Engineer: The target is a chitinase from an unclassified Paenibacillus, and the binder is a small designed protein.

Target sequence: MLSWNFNYGLFSSIIYGDKSVLLDNPEIVAADGKIGYMTAILFWMTPQVPKPSAHDVMVGRWKPNAQERSLGLDSPGFGITIMVLNGLEANLGETEGSPVQRRAGHYRDITKRMGIDITGEKVDTLNMKPFES

Starting binder: MDSFKFKNKKLATKVLAAMLELLATFQEGKKGEVDMDEIYNFVDLMVKKLKESGKKEFTDKDYLDVFINTAEDFDDEDAKELGKELRKILN

Analyst: Every structure and every binding effect we discuss is computed; none has been measured in a laboratory.

Engineer: Is this binder improved by Met19Ser, Glu28Arg and Lys30Tyr, all on helix 1?

Analyst: It appears not; predicted binding worsens greatly, so the starting design remains the incumbent. Met19 sat against the target's Ile41 and Trp44, and Ser19 only grazes Trp44. Glu28 had a salt bridge with the target's Arg102, where Arg28 now places like charge. Lys30's hydrogen bonds to the backbone of the target's Ala30 and Ala31 give way to Tyr30 packing against Ala30. Lost grease and lost charge pairing probably both hurt, but the mutations can't be separated.

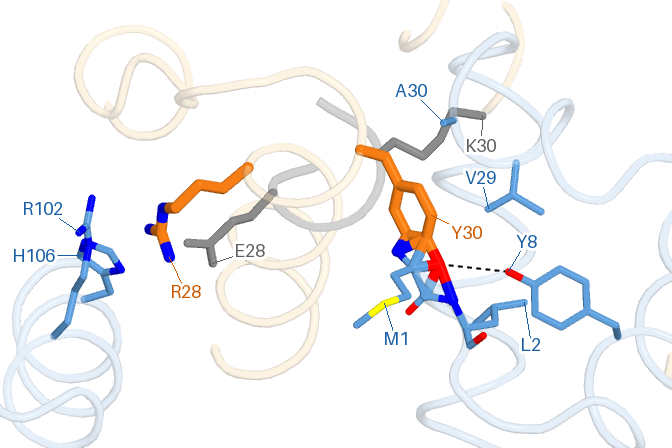
Close-up of Glu28Arg and Lys30Tyr, old side chains gray, new ones orange and target residues blue, including Ala30, Arg102 and His106, with the old binder laid onto the new pose. These views use one predicted model apiece and draw its polar contacts as dashes; the discussion ignores those that don't recur across predictions.

Engineer: Determine whether binding rises after Leu22Phe and Lys31Tyr, also on helix 1.

Analyst: Yes, predicted binding rises, and this design becomes the incumbent. Leu22 packed against the target's Ala40 and Trp44; Phe22 keeps both and adds Phe43 and Leu85. Lys31 had no steady contact, and Tyr31 makes only light ones with the target's Gly33 and Tyr37. A larger aromatic side chain plausibly suits the greasy surface around position 22, though this design alone can't rule out a share for Tyr31.

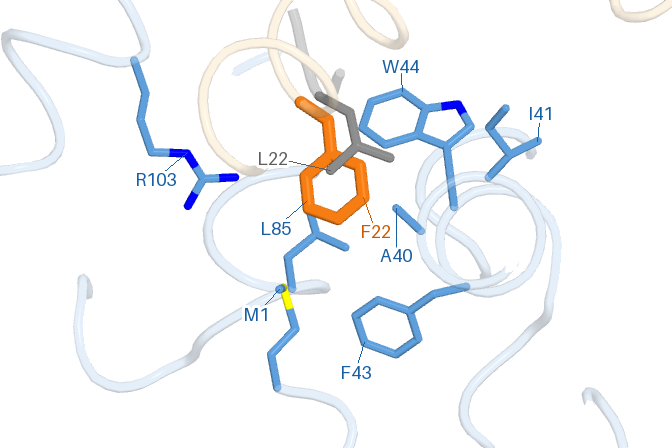
Close-up of Leu22Phe beside the target's Ala40, Phe43, Trp44 and Leu85.

Engineer: If Ile89Phe were made on helix 4, would you call the result a stronger or weaker binder?

Analyst: Weaker, by prediction, so the incumbent stands. Ile89 packs against the target's Ile14, Ile15 and Met38, and Phe89 still reaches all three. The contact pattern therefore doesn't explain the loss. Perhaps the bulkier ring fits less comfortably among those side chains.

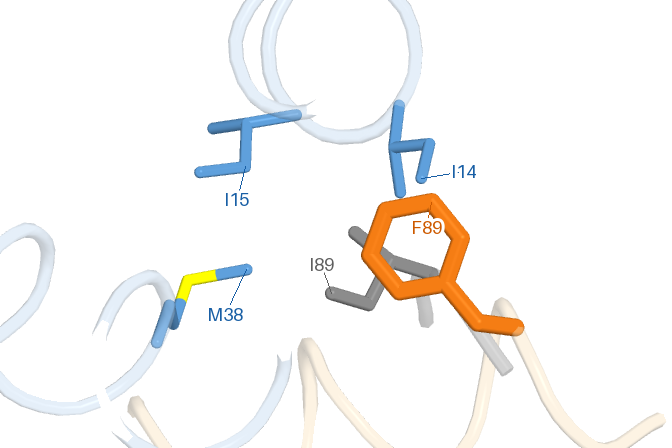
Close-up of Ile89Phe with the target's Ile14, Ile15 and Met38.

Engineer: I'm worried Ala18Arg and Leu23Phe might wreck binding. Should I be?

Analyst: Yes, binding is predicted to worsen by a large margin, and the incumbent is kept. Ala18, mid-helix 1, nestled against the target's Trp44, Met58, Phe78 and Tyr107. Arg18 keeps Trp44 and Phe78 and gains a hydrogen bond to Thr81, but loses the other two. Phe23 holds on to the target's Ile41 while trading Tyr37 for Ala40. A long charged side chain replacing a tiny nonpolar one is a likely problem, but Phe23 may contribute.

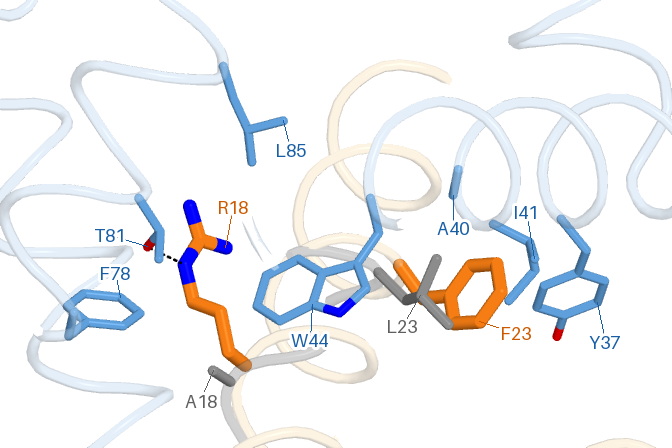
Close-up of Ala18Arg and Leu23Phe with the target's Tyr37, Ile41, Trp44, Phe78 and Thr81.

Engineer: Is the incumbent improved by Leu11Ile, near the start of helix 1?

Analyst: It appears not; predicted binding hardly changes, and the incumbent stays. Leu11 lightly touched the target's Met58 and Val59, and Ile11 lightly touches Met58 alone. Swapping similar nonpolar side chains at the margin of the interface would be expected to matter little.

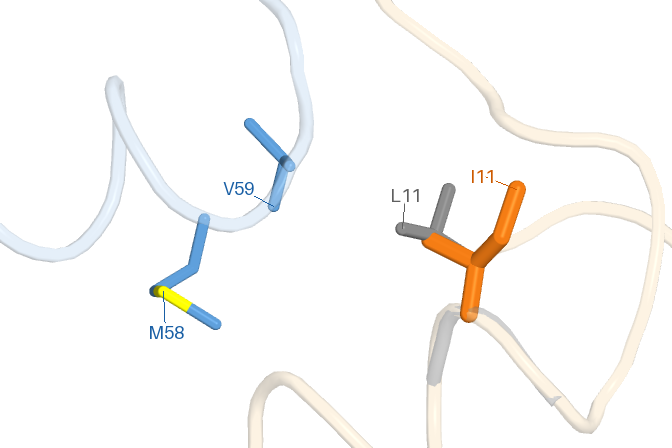
Close-up of Leu11Ile with the target's Met58 and Val59.

Engineer: Does binding rise after Glu21Ile, on helix 1?

Analyst: Yes, it is predicted to rise, giving us a new incumbent. Glu21 lay against the target's Phe78, Arg103, His106 and Tyr107; Ile21 keeps only His106 and Tyr107. So the gain comes despite a smaller set of contacts. One possible reason is that a nonpolar side chain is easier to bury than a charged one that has no salt bridge here.

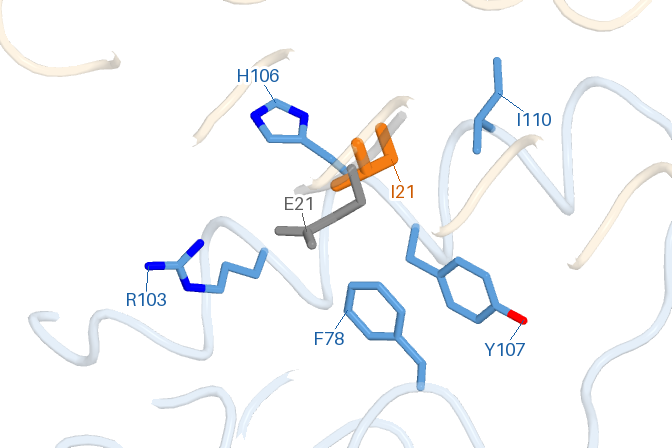
Close-up of Glu21Ile with the target's Phe78, Arg103, His106 and Tyr107.

Engineer: If Met19Phe and Gly29Lys were made on that design, would the result be stronger or weaker?

Analyst: Much weaker, according to the predictions, so Ile21 stays in the incumbent without these additions. Phe19 contacts the same target residues as Met19, Ile41 and Trp44, and position 29 has no steady contact before or after. Elsewhere, Lys10 loses its hydrogen bond to the backbone of the target's Asp117. Nothing local accounts for so large a drop; a rigid ring may simply fit worse than flexible methionine.

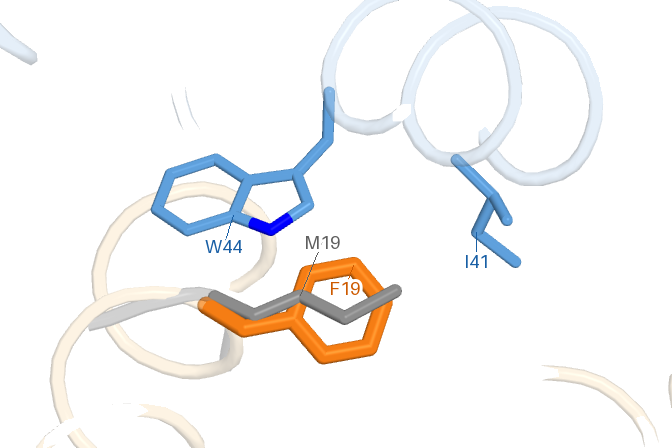
Close-up of Met19Phe with the target's Ile41 and Trp44.

Engineer: I'm worried Thr13Leu, Ile21Glu and Phe22Leu, all on helix 1, might wreck binding. Should I be?

Analyst: Yes, the design is predicted to bind worse, and the incumbent holds. Leu13 keeps Thr13's contacts with the target's Met114 and Ile116. Glu21 regains Phe78 and Arg103 alongside His106 and Tyr107. Leu22 keeps the target's Ala40 and Trp44 but gives up Leu85 for Met1. Losing the aromatic ring at 22 is a reasonable suspect, but three mutations arrived together.

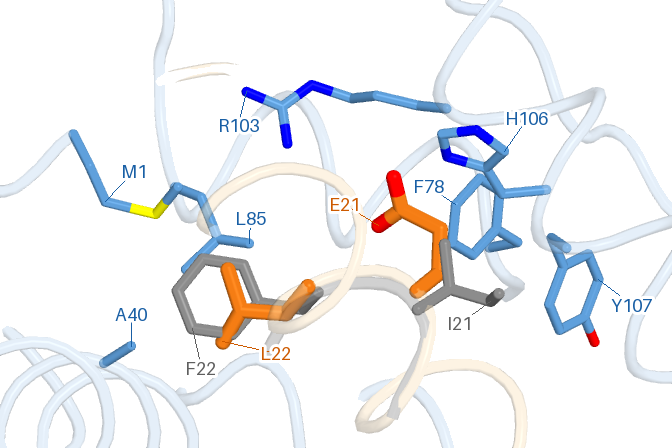
Close-up of Ile21Glu and Phe22Leu with the target's Ala40, Leu85, Arg103, His106 and Tyr107.

Engineer: Is the incumbent improved by Leu20Gly?

Analyst: It appears not; predicted binding stays about level, and the incumbent is retained. Position 20 is on helix 1 but has no steady contact with the target, either as leucine or as glycine. Removing a side chain that isn't engaged would be expected to cost little at the interface.

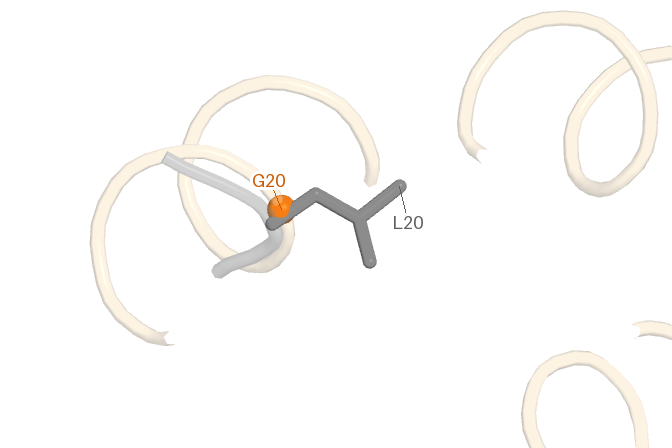
Close-up of Leu20Gly, with no target residue close enough to be drawn.

Engineer: Determine whether binding rises after Phe4Trp, Leu11Glu and Leu86Gln.

Analyst: No, predicted binding falls sharply, and the incumbent remains. Phe4, in the loop before helix 1, packed against the target's His55, Val59 and Arg61; Trp4 keeps only Val59. Glu11 loses Leu11's light touch on Met58. On helix 4, Gln86 loses Leu86's packing against the target's Met38 and Ile41. The whole pose shifts too. Polar groups replacing nonpolar ones may contribute, but no single mutation can be blamed.

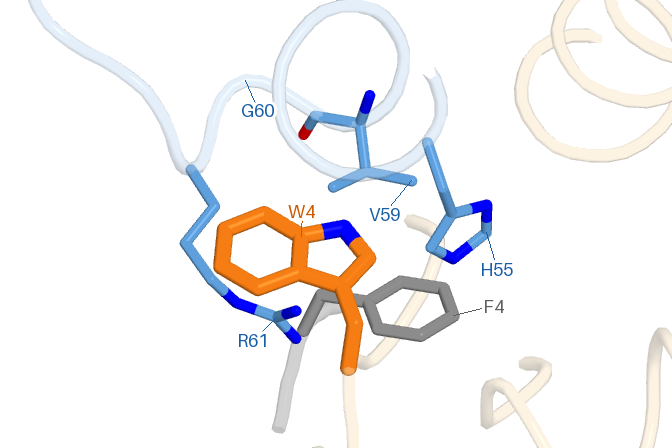
Close-up of Phe4Trp with the target's His55, Val59 and Arg61.

Engineer: If Leu11Ala, Leu20Gly and Ile21Glu were made together, would the result be stronger or weaker?

Analyst: Stronger, as predicted, and it becomes the incumbent. Ala11 drops the faint contact with the target's Met58, and Gly20 just brushes Ile110. Glu21 again packs against the target's Phe78, Arg103, His106 and Tyr107, this time with a salt bridge to Arg103. That pairing of opposite charges may help, but Glu21 was also in a weaker design, so the benefit seems to depend on its surroundings.

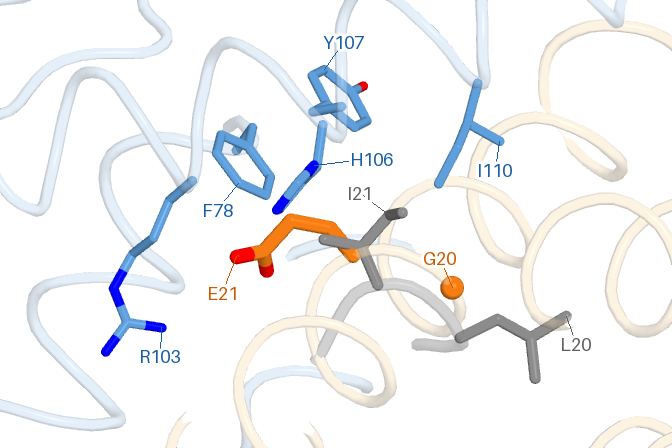
Close-up of Ile21Glu and Leu20Gly with the target's Phe78, Arg103, His106, Tyr107 and Ile110.

Engineer: I'm worried Phe22Leu, alone this time, might wreck binding. Should I be?

Analyst: Yes, binding is predicted to worsen, so Phe22 stays in the incumbent. Leu22 keeps the target's Ala40 and Trp44 and picks up Ile41, but loses Leu85. This isolates the position: the predictions prefer phenylalanine here, plausibly because its larger aromatic side chain covers more of this nonpolar surface.

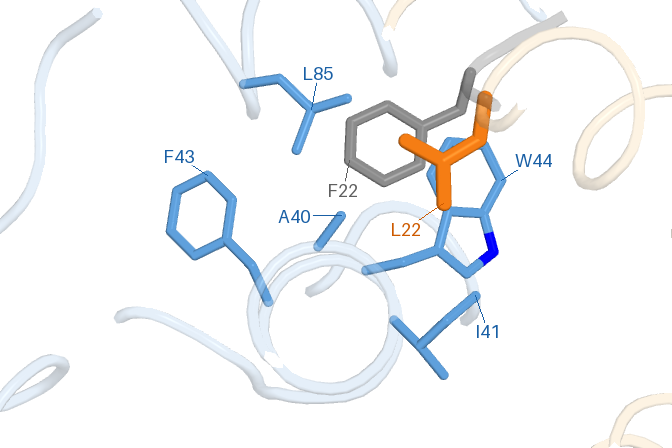
Close-up of Phe22Leu with the target's Ala40, Ile41, Trp44 and Leu85.

Engineer: Is the incumbent improved by Leu16Glu, on helix 1?

Analyst: It appears not; the prediction is roughly unchanged, and the incumbent stays. Leu16 only skimmed the target's Met114, and Glu16 has no steady contact. With so little resting on this side chain, even a switch from nonpolar to charged seems tolerable.

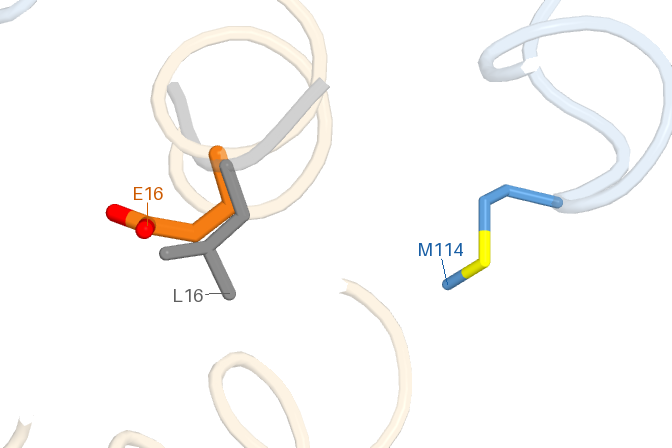
Close-up of Leu16Glu with the target's Met114.

Engineer: Does binding rise after Lys10Glu, Met36Trp and Leu86Arg?

Analyst: No, it is predicted to fall, and the incumbent is unchanged. On helix 1, Lys10 hydrogen-bonded to the backbone of the target's Gly115 and packed against Ile116; Glu10 just grazes Ile116. On helix 2, Trp36 keeps Met36's contact with the target's His106 and adds Ile110. On helix 4, Arg86 loses Leu86's packing against Met38. The losses at 10 and 86 may outweigh the gain at 36, but their shares are unknown.

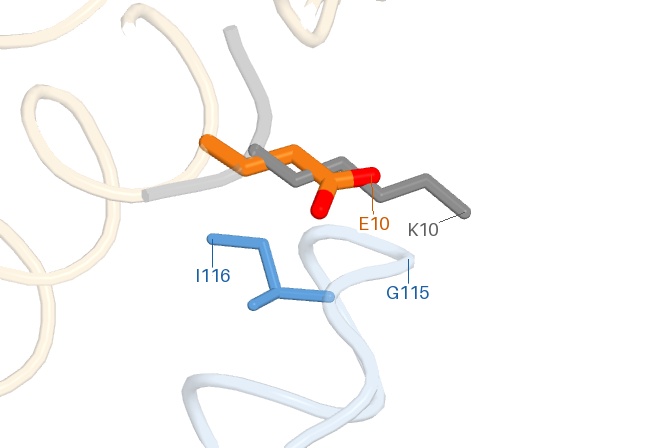
Close-up of Lys10Glu with the target's Gly115 and Ile116.

Engineer: If Lys14Arg and Leu82Met were made, would the result be stronger or weaker?

Analyst: Neither; it is predicted to be comparable, so the incumbent is kept. On helix 1, Arg14 preserves Lys14's salt bridge with the target's Glu121 and adds hydrogen bonds to Tyr107 and the backbone of Met58. On helix 4, Met82 keeps the target's Tyr37 and Met38 and adds Lys34. Both swaps conserve character, charge in one case and nonpolarity in the other, which fits the flat result.

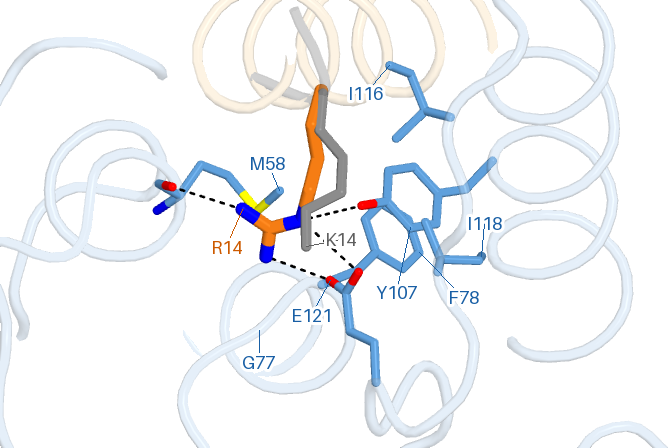
Close-up of Lys14Arg with the target's Met58, Tyr107, Ile116 and Glu121.

Engineer: I'm worried Met19Lys might wreck binding. Should I be?

Analyst: Yes, a large loss is predicted, and Met19 remains in the incumbent. Lys19 still packs against the target's Trp44, while Lys10 loses its hydrogen bond to the backbone of Gly115. Placing a charge in nonpolar surroundings probably costs something, but Phe19 also came in a much weaker design, so polarity can't be the whole story.

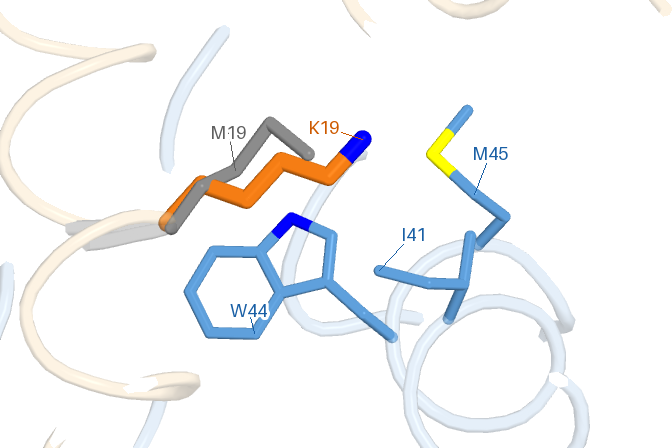
Close-up of Met19Lys with the target's Ile41, Trp44 and Met45.

Engineer: Is the incumbent improved by Glu21Lys and Phe26Leu, both on helix 1?

Analyst: It appears not; predicted binding drops heavily, and the incumbent stands. Glu21 has its salt bridge with the target's Arg103, and Phe26 packs against Gly36, Tyr37 and Ala40. The new complex is modelled too uncertainly to read any replacement contacts. Lysine would bring like charge towards Arg103, a plausible fault, but the smaller Leu26 could matter as well.

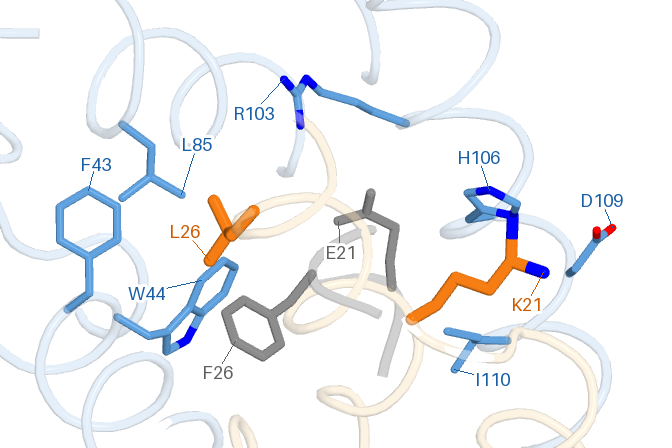
Close-up of Glu21Lys and Phe26Leu with the target's Trp44, Leu85, Arg103 and His106.

Engineer: Determine whether binding rises after Gln27Val, further along helix 1.

Analyst: No, it is predicted to stay flat, and the incumbent is retained. Gln27 hydrogen-bonds to the target's Tyr37, whereas Val27 packs against it. One kind of contact appears to make up for the other.

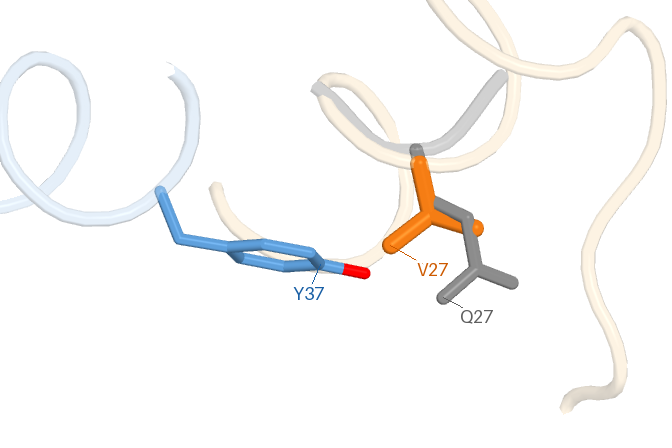
Close-up of Gln27Val with the target's Tyr37.

Engineer: Which design is best overall?

Analyst: The one that brought in Leu11Ala, Leu20Gly and Ile21Glu. It also carries Leu22Phe and Lys31Tyr, and position 21 is back to its original glutamate. It is predicted to bind far better than the start.

Final binder: MDSFKFKNKKAATKVLAAMGEFLATFQEGKYGEVDMDEIYNFVDLMVKKLKESGKKEFTDKDYLDVFINTAEDFDDEDAKELGKELRKILN

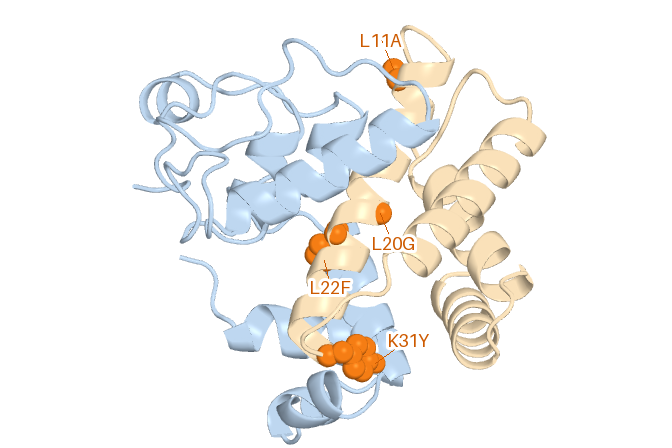
The whole final complex, target pale blue and binder pale orange, with the side chains that differ from the start shown as orange spheres.

Engineer: So what does this target want from a binder?

Analyst: The predictions favor a helix 1 with a nonpolar face against the target's Tyr37, Ala40, Trp44 and Leu85. Phenylalanine at 22 has the clearest support. Methionine at 19 looks hard to replace: lysine alone fails badly, and serine and phenylalanine fail in combinations. Small Ala18 and nonpolar Leu23 and Phe26 look worth keeping, though their replacements were never tested alone.

Around that face, charges should match. Lys14 or Arg14 can pair with the target's Glu121, and Glu28 with Arg102. Glu21 can pair with Arg103, though isoleucine also did well there in another background. Lysine at 21 and arginine at 28 are best avoided, with the caveat that each was tested only in company.

On helix 4, keep Ile89, and keep 82 and 86 nonpolar; the evidence at 86 comes only from combined mutations. Positions 11, 16, 20 and 27 look more forgiving, at least for the single changes tried, so they are better places to adjust other properties than to seek affinity.